# Sequence changes in a minibinder against HsaB

The target is HsaB, the reductase subunit of a flavin-dependent monooxygenase from Actinomycetes.

Target sequence: MSMSTAPVVGNHPGRITPDVSAEDFREALSRFPSGVTVVVTEDDTGTPRGFTASAFTAVSQEPPLVLVCLTKSADSYPAFTTADRFAIHFAADENTPVATRFATKGADKFAGDDFDEHPDGLPALRGAVARLSCSMHARHDGGDHEILVGRVEGVHLGAAETPAVYHARRFHTLVPLG

Starting binder: QRPGQKLPRDEILARAEAAIRAGDFDALHRLLRENAVDFELPDSAIGFIGEATPEELVAAVERSLDQ

In silico complex, binder last:
């Protein structure tokens, strides 16, 4: 392949190539399967707040770090800008109604009977595959999202073995390949 | 509803809207599953499951019924 020319920068100084299509970007991301997380904290008045996210990954083993991304337009965003701790739940397939509720603007997220008390003081989603108790390690600007890096201070492994999976804008359950 | 028999499209949509507006997402997911609706969440959930309005969820149910 020839390396003879740089692409012409369009009407946007500082770009080498045209902007990627928003539709193509969303479609590509939808094809990447992920788990589903329900993330909770308390705001500065002690009121529980939370959101659903598929953008989760392990970051480091030593120290034990994870991250999750939160859209800046979320109802819960202000609480996470000041929170010093949060809990991440890996949703089971049976938690998908709660995952939908935590992804709905204006919903009364904690009205249901879906949460237990936990020694770390934050709500614990009943039936979750796992729960990570996190201290806020760092916050990074991610454009229209904020990247929340948590240091894992505690782990609870649930009895549920069947995680919810998010793919192609749908919730799925897992079937072993055998 | 008899086992294995789907409700009419307009009844599914009306019940889904009622469940969404009541915040009863257990009822919503049960309704959709019992009627074999292949529910596709709104485009506002771009791989990072954002937040949808109740109106966007109702519209997504309608699109899923019409597929």
């Amino acid at each position: 392949m020839s390396m003879s020319t740089a692409p012409v920068v369009g009407n946007h100084p500082g770009r080498i190539t045209p902007d990627v299509s928003a539709e193509d970007f969303r479609e590509a991301l939808s094809r990447f399967p992920s788990g589903v997380t329900v993330v909770v904290t308390e705001d500065d008045t002690g009121t529980p707040r939370g959101f659903t996210a598929s953008a989760f990954t392990a970051v480091s083993q030593e120290p034990p770090l994870v991250l999750v991304c939160l859209t800046k337009s979320a109802d819960s965003y202000p609480a996470f800008t000041t929170a010093d701790r949060f809990a991440i739940h890996f949703a089971a397939d049976e938690n998908t109604p709660v995952a939908t509720r935590f992804a709905t603007k204006g919903a009364d997220k904690f009205a249901g009977d879906d949460f237990d008390e936990h020694p770390d003081g934050l709500p614990a989603l009943r039936g979750a595959v796992a729960r990570l108790s996190c201290s806020m390690h760092a916050r990074h600007d991610g454009g229209d999202h904020e990247i929340l890096v948590g240091r894992v201070e505690g782990v609870h492994l649930g009895a549920a073995e069947t995680p919810a999976v998010y793919h192609a804008r749908r919730f799925h359950t897992l079937v072993p390949l055998g | 509803q008899r086992p294995g028999q789907k409700l009419p499209r307009d009844e599914i949509l009306a019940r889904a809207e009622a469940a969404i507006r009541a915040g009863d997402f257990d009822a919503l997911h049960r309704l959709l599953r019992e009627n074999a609706v292949d529910f596709e969440l709104p485009d506002s959930a771009i791989g990072f499951i954002g937040e949808a309005t109740p109106e966007e969820l109702v519209a997504a149910v309608e699109r899923s019924l019409d597929q």

All structures and binding outcomes described here are computed rather than measured.

## D26→T, G47→Y and E51→R

Binder helix residue D26 touches target P97. In the binder's loop, G47 hydrogen-bonds to target S54, and E51 forms salt bridges with target K105 and K109. Replacing all three reduces predicted binding. Y47 reaches target L29, S30 and Y166, and R51 bonds to target S73, but the lost salt bridges may outweigh these additions.

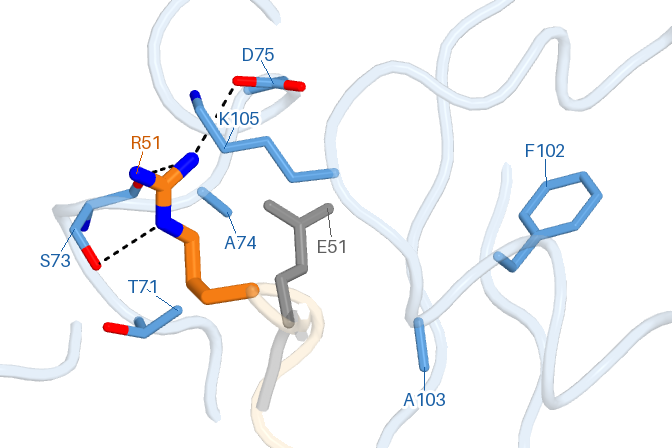
E51→R near target S73, D75 and K105, with the old side chain gray, the new orange and target residues blue. Here and below, any dashes link polar atoms that lie close in one sampled model; the text goes by what most predictions agree on, which may be fewer bonds.

## F25→L, D38→N, F48→Y and L57→F

On the binder's helices, F25 lies against target P97, T100, R101 and T104, and L57 against T104. Its loop residues D38 and F48 meet target R170 and L29, respectively. The variant scores far below the starting design. L25 loses target T104, and neither N38 nor binder E40 forms a salt bridge with R170, losses that broader contacts from Y48 and F57 apparently cannot offset.

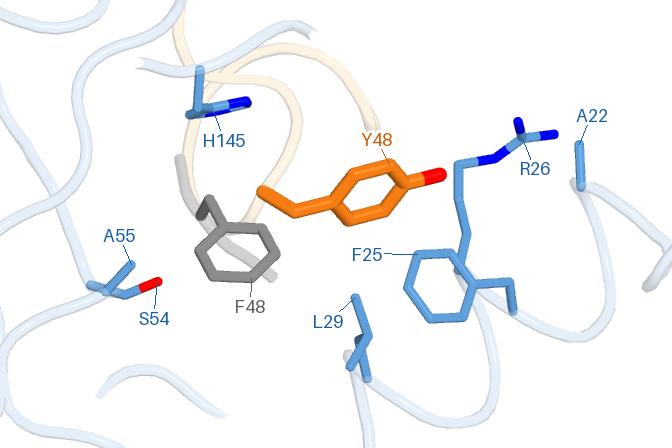
F48→Y beside target F25, R26 and L29.

## G23→P, F25→S and L57→I

Binder loop residue G23 grazes target R101, while F25 and L57 share target T104. Their replacement gives a poorer predicted binder. P23 and S25 hydrogen-bond to target R101 and D114, respectively, but serine probably cannot replace the ring's broad coverage.

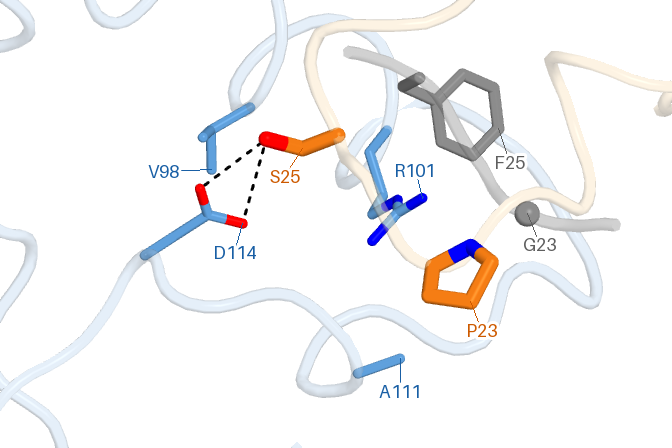
F25→S and G23→P near target R101 and D114, with the old binder overlaid on the new pose.

## D43→E, F48→L, E51→L and A52→M

In the binder's loop, D43 pairs with target R169, F48 touches target L29, E51 bridges two lysines, and A52 bonds to the target backbone at A103 and K105. A large predicted loss follows. The variant cannot be placed reliably, so removal of the E51 charge is only a possible cause.

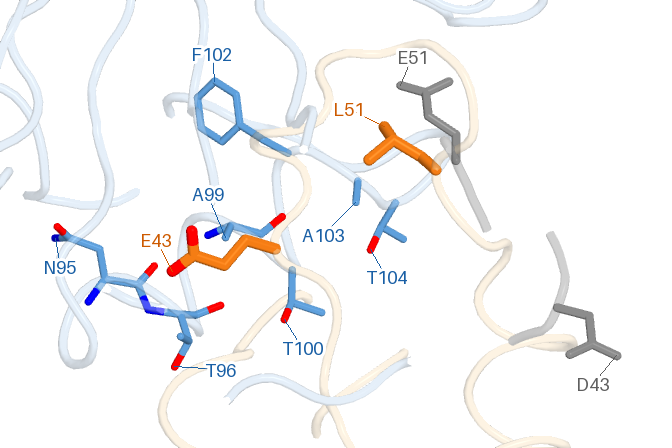
D43→E and E51→L overlaid on the earlier pose, near target T96, T100 and A103.

## F48→P and P54→K

Binder F48 rests on target L29, and P54, in the third helix, on target T104. Predicted binding is improved, and this variant becomes the incumbent. Both new residues only skim the target, but binder E40 gains a salt bridge with target R169, and binder H29 settles against target T100. The benefit may therefore come indirectly, through loop shape.

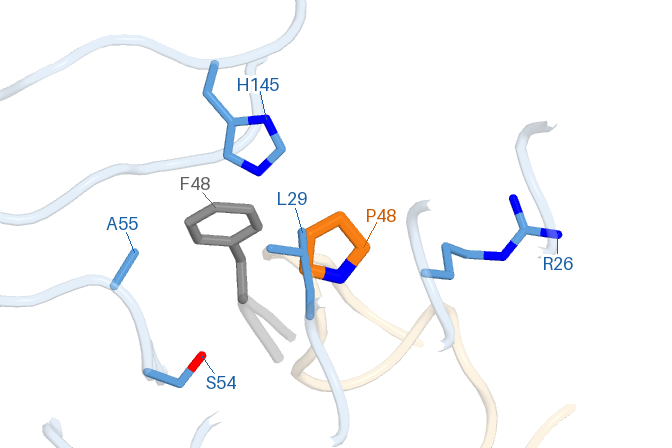
F48→P near target L29, S54 and H145.

## H29→Y, L41→E and K54→D

Binder helix residue H29 hydrogen-bonds to target T100 and, like loop residue L41, touches target F171; binder K54 makes little contact. These changes are predicted to be severely damaging. No dependable pose emerges, although crowding by tyrosine or a carboxylate beside F171 could contribute.

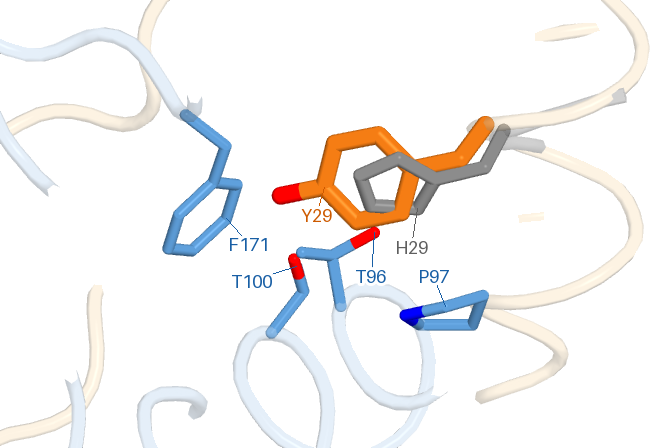
H29→Y overlaid on the earlier pose, near target P97, T100 and F171.

## D26→P and D38→N

Binder D26 sits near the like-charged target D114, whereas D38 pairs with target R170. Predicted binding is sharply reduced. N38 still hydrogen-bonds to R170, but its salt bridge disappears, as do both made by binder E40. Lost charge pairing is a likely cause, and proline may also strain the helix.

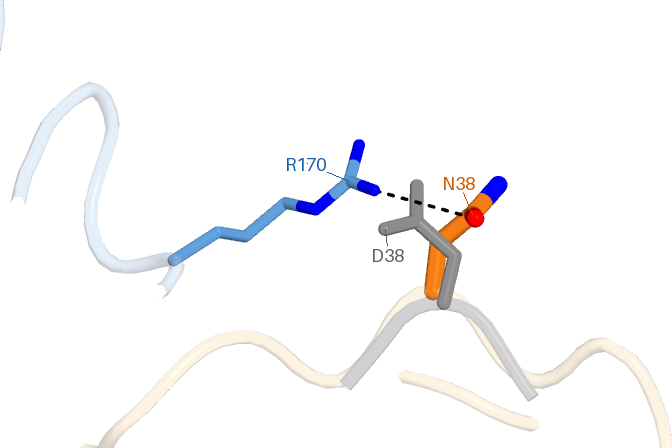
D38→N beside target R170.

## F25→Y, E51→V and K54→E

Binder F25 covers the target helix around T100, E51 pairs with target K105 and K109, and K54 grazes K105. The result is a much poorer predicted binder. Y25 keeps the ring's contacts, while V51 forfeits both salt bridges and a hydrogen bond to target D75. That loss plausibly matters, though the other changes may share the cost.

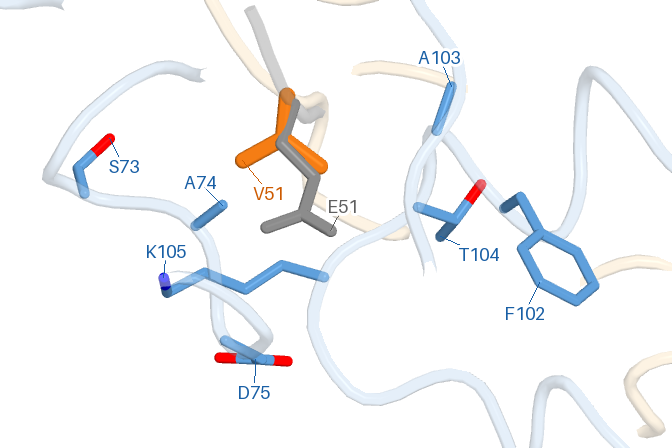
E51→V near target D75, A103 and K105.

## P48→A and L57→V

Binder P48 brushes target S54, and L57 leans on target T104. Predicted binding is essentially unchanged, and the incumbent stays. Both smaller replacements make only marginal contact, suggesting that neither original side chain is critical here.

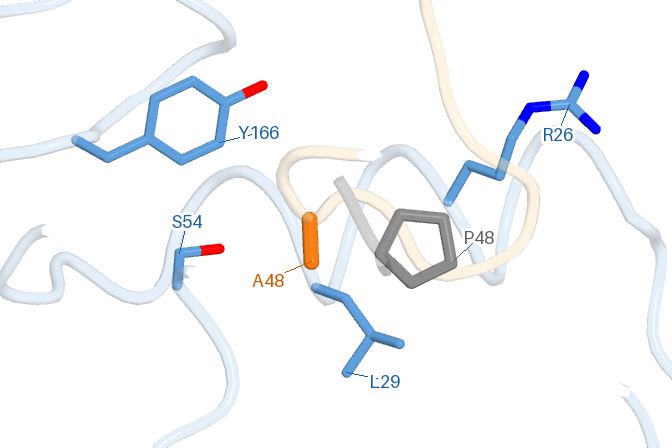
P48→A near target S54 and Y166.

## F25→Y and G50→L

Binder F25 contacts target P97, T100, R101 and T104, while loop residue G50 has no stable partner. This pair scores far below the incumbent. Y25 retains those contacts and L50 adds several, including target T52, Y166 and F171, but binder E51 loses its hold on target D75 and A103. Leucine may distort the loop, or the tyrosine hydroxyl may fit poorly.

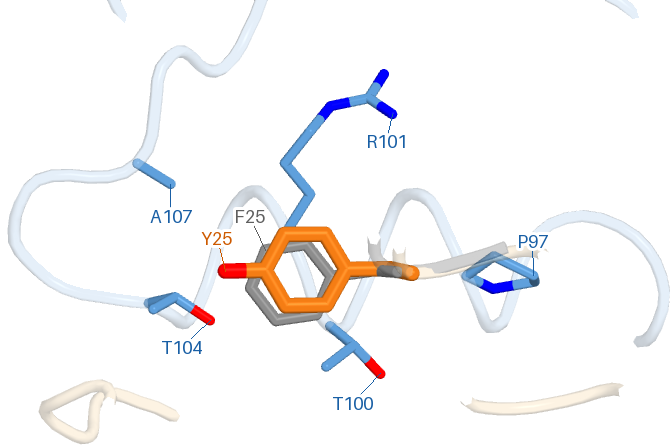
F25→Y against target P97, T100, R101 and T104.

## L41→P, S44→N and E51→D

Within the binder's loop, L41 touches target F171 and bonds to the backbone of target R169, S44 has no lasting contact, and E51 bridges the target lysines. The combination brings a predicted gain and is carried forward. P41 keeps F171 but, lacking an amide hydrogen, gives up the backbone bond; D51 still pairs with target K105. New hydrogen bonds from N44 to target H145 and from binder D43 to target Y166 may more than compensate.

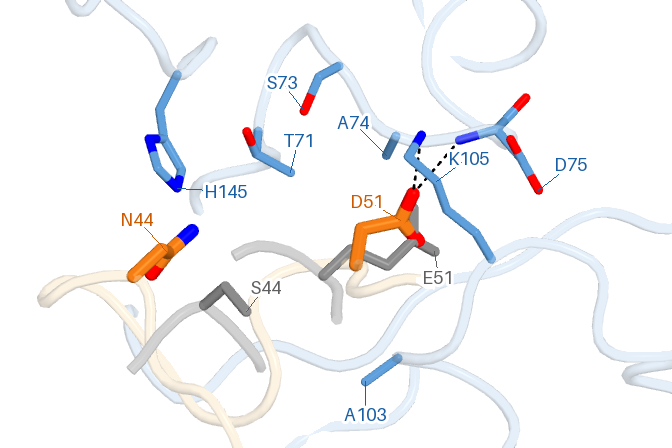
E51→D and S44→N with target T71, K105 and H145.

## E40→Q, A45→D and A52→K

Binder loop residue E40 now pairs with target R26, R169 and R170; A45 touches R26, and A52 bonds to the backbone of target K105. Predicted binding is greatly reduced. Neutral Q40 stays in contact without the salt bridges, and D45 approaches target D144, so lost attraction and added repulsion probably combine.

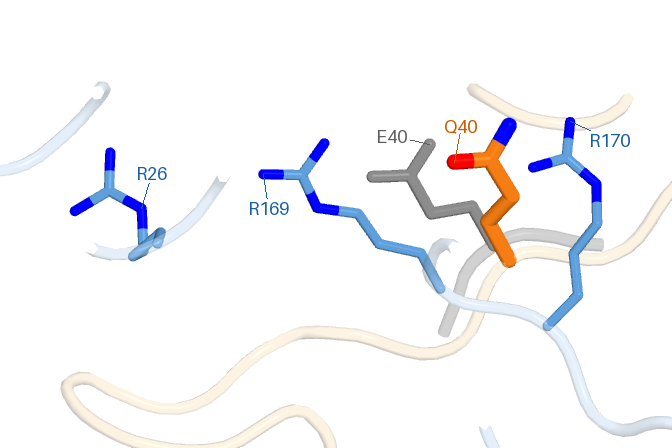
E40→Q among target R26, R169 and R170.

## P48→L, D51→F and L57→N

Binder P48 lies against target Y166 and F171, D51 pairs with target K105, and L57 skims target T100 and T104. The predicted loss is large. With no reliable pose, the cause is uncertain, although the acid at binder position 51 is again removed.

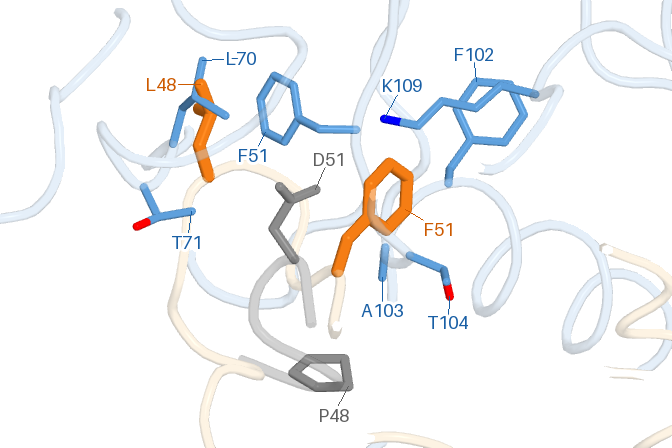
D51→F and P48→L overlaid on the earlier pose, near target T71, F102 and K109.

## D38→N and A52→S

Binder D38 pairs with target R170, and A52 bonds to the backbone of target K105. The variant scores below the incumbent. S52 preserves backbone bonding, but N38 hardly reaches R170, and binder E40 again loses its bridge to that arginine. The two acids seem to work together.

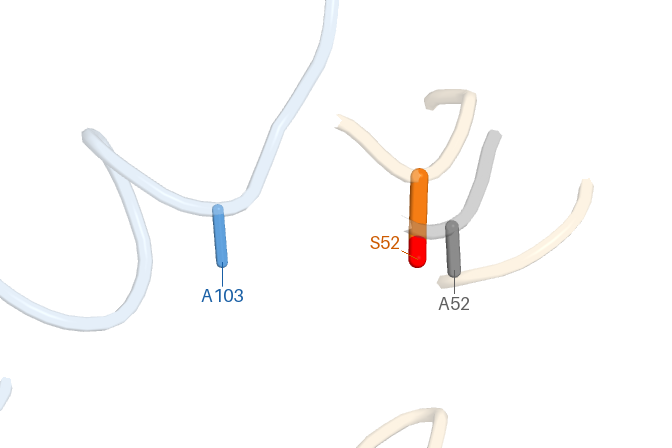
A52→S beside target A103.

## P41→R and A52→L

Binder P41 rests on target F171, while A52 holds target K105 through its backbone. Together the changes are predicted to be damaging. R41 adds contacts with target Y166 and R169, and L52 keeps the backbone bond. Binder D43 and I46 lose hydrogen bonds to target Y166 and S54, respectively, but this mixed exchange offers no clear explanation.

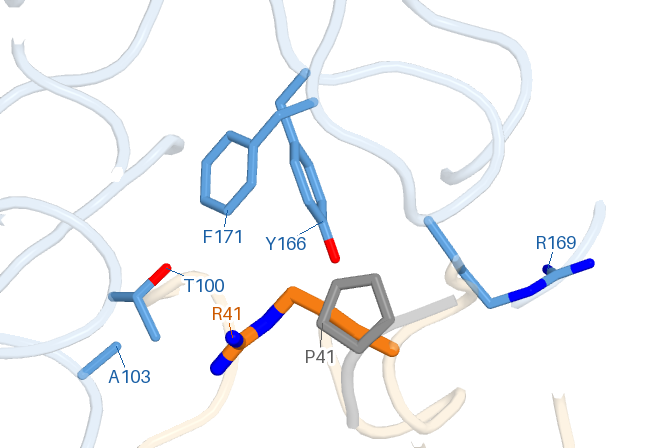
P41→R near target Y166, R169 and F171.

## Q5→W, R21→Q, I49→G and D51→E

Binder Q5, near the amino terminus, and R21, in the first helix, lack stable target contacts. Loop residue I49 touches target T100 and A103, and D51 pairs with target K105. This is a better predicted binder and becomes the incumbent. W5 and Q21 remain unengaged, and G49 makes only glancing contact. The longer E51 regains target K109 and the backbone of target D75, a plausible but unisolated source of the gain.

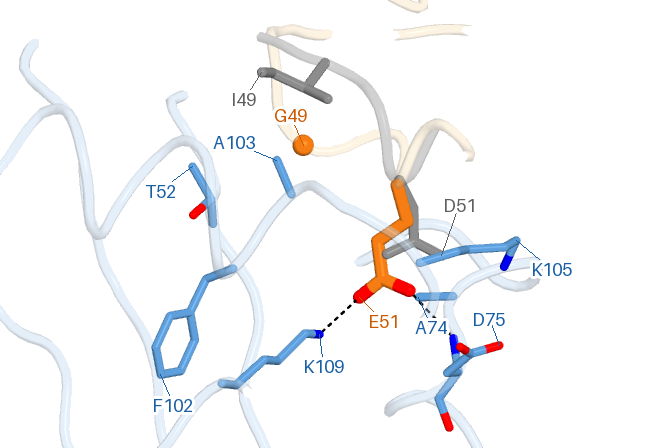
D51→E and I49→G with target T52, D75, K105 and K109.

## E40→L, A45→G and K54→A

Binder E40 bridges the target's arginine cluster, A45 touches target R26, and K54 brushes target T104 and K105. The variant falls far below the incumbent in predicted binding. L40 still touches target R170 but cannot form salt bridges, and G45 leaves R26, again suggesting that charge at binder position 40 matters.

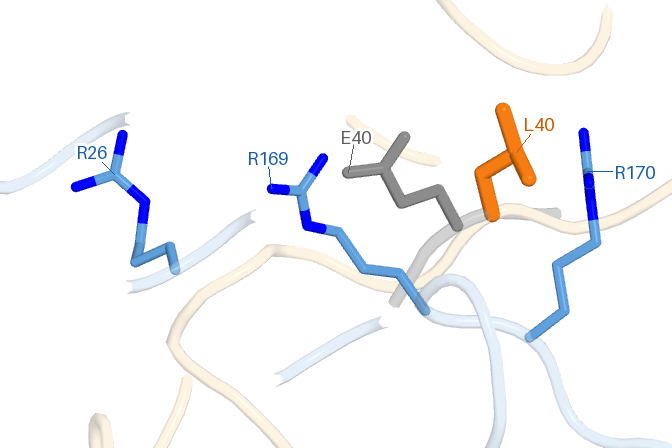
E40→L among target R26, R169 and R170.

## What HsaB wants from a binder

The best design carries Q5→W, R21→Q, L41→P, S44→N, F48→P, I49→G and P54→K, with position 51 restored to glutamate. Its predicted binding is greatly improved over the start.

Final binder: QRPGWKLPRDEILARAEAAIQAGDFDALHRLLRENAVDFEPPDNAIGPGGEATKEELVAAVERSLDQ

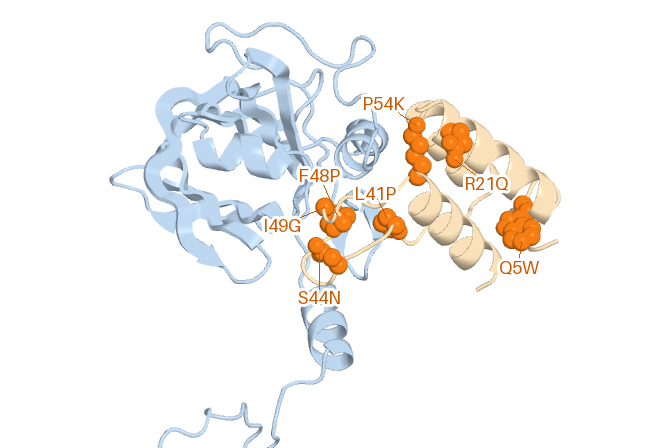
The final complex, with the target pale blue, the binder pale orange and side chains that differ from the start as orange spheres.

The predictions favor an acidic binder loop: D38 and E40 facing target R170 and its neighboring arginines, and an acid at 51, where glutamate reaches both target K105 and K109. They also favor keeping binder F25 and H29 against the target helix around P97 and T100. Binder prolines 41 and 48 offer compact nonpolar surfaces to target F171, although alanine at 48 is tolerated in an earlier incumbent, and binder A52 bonds through its backbone.

The main thing to avoid is removing the negative charge at binder position 38, 40 or 51, since every variant that does so has reduced predicted binding. The same holds for replacing binder F25 or enlarging A52, and extra contacts from bulky loop residues do not ensure a predicted gain. Because the changes always come in groups, these preferences remain inferences from recurring patterns.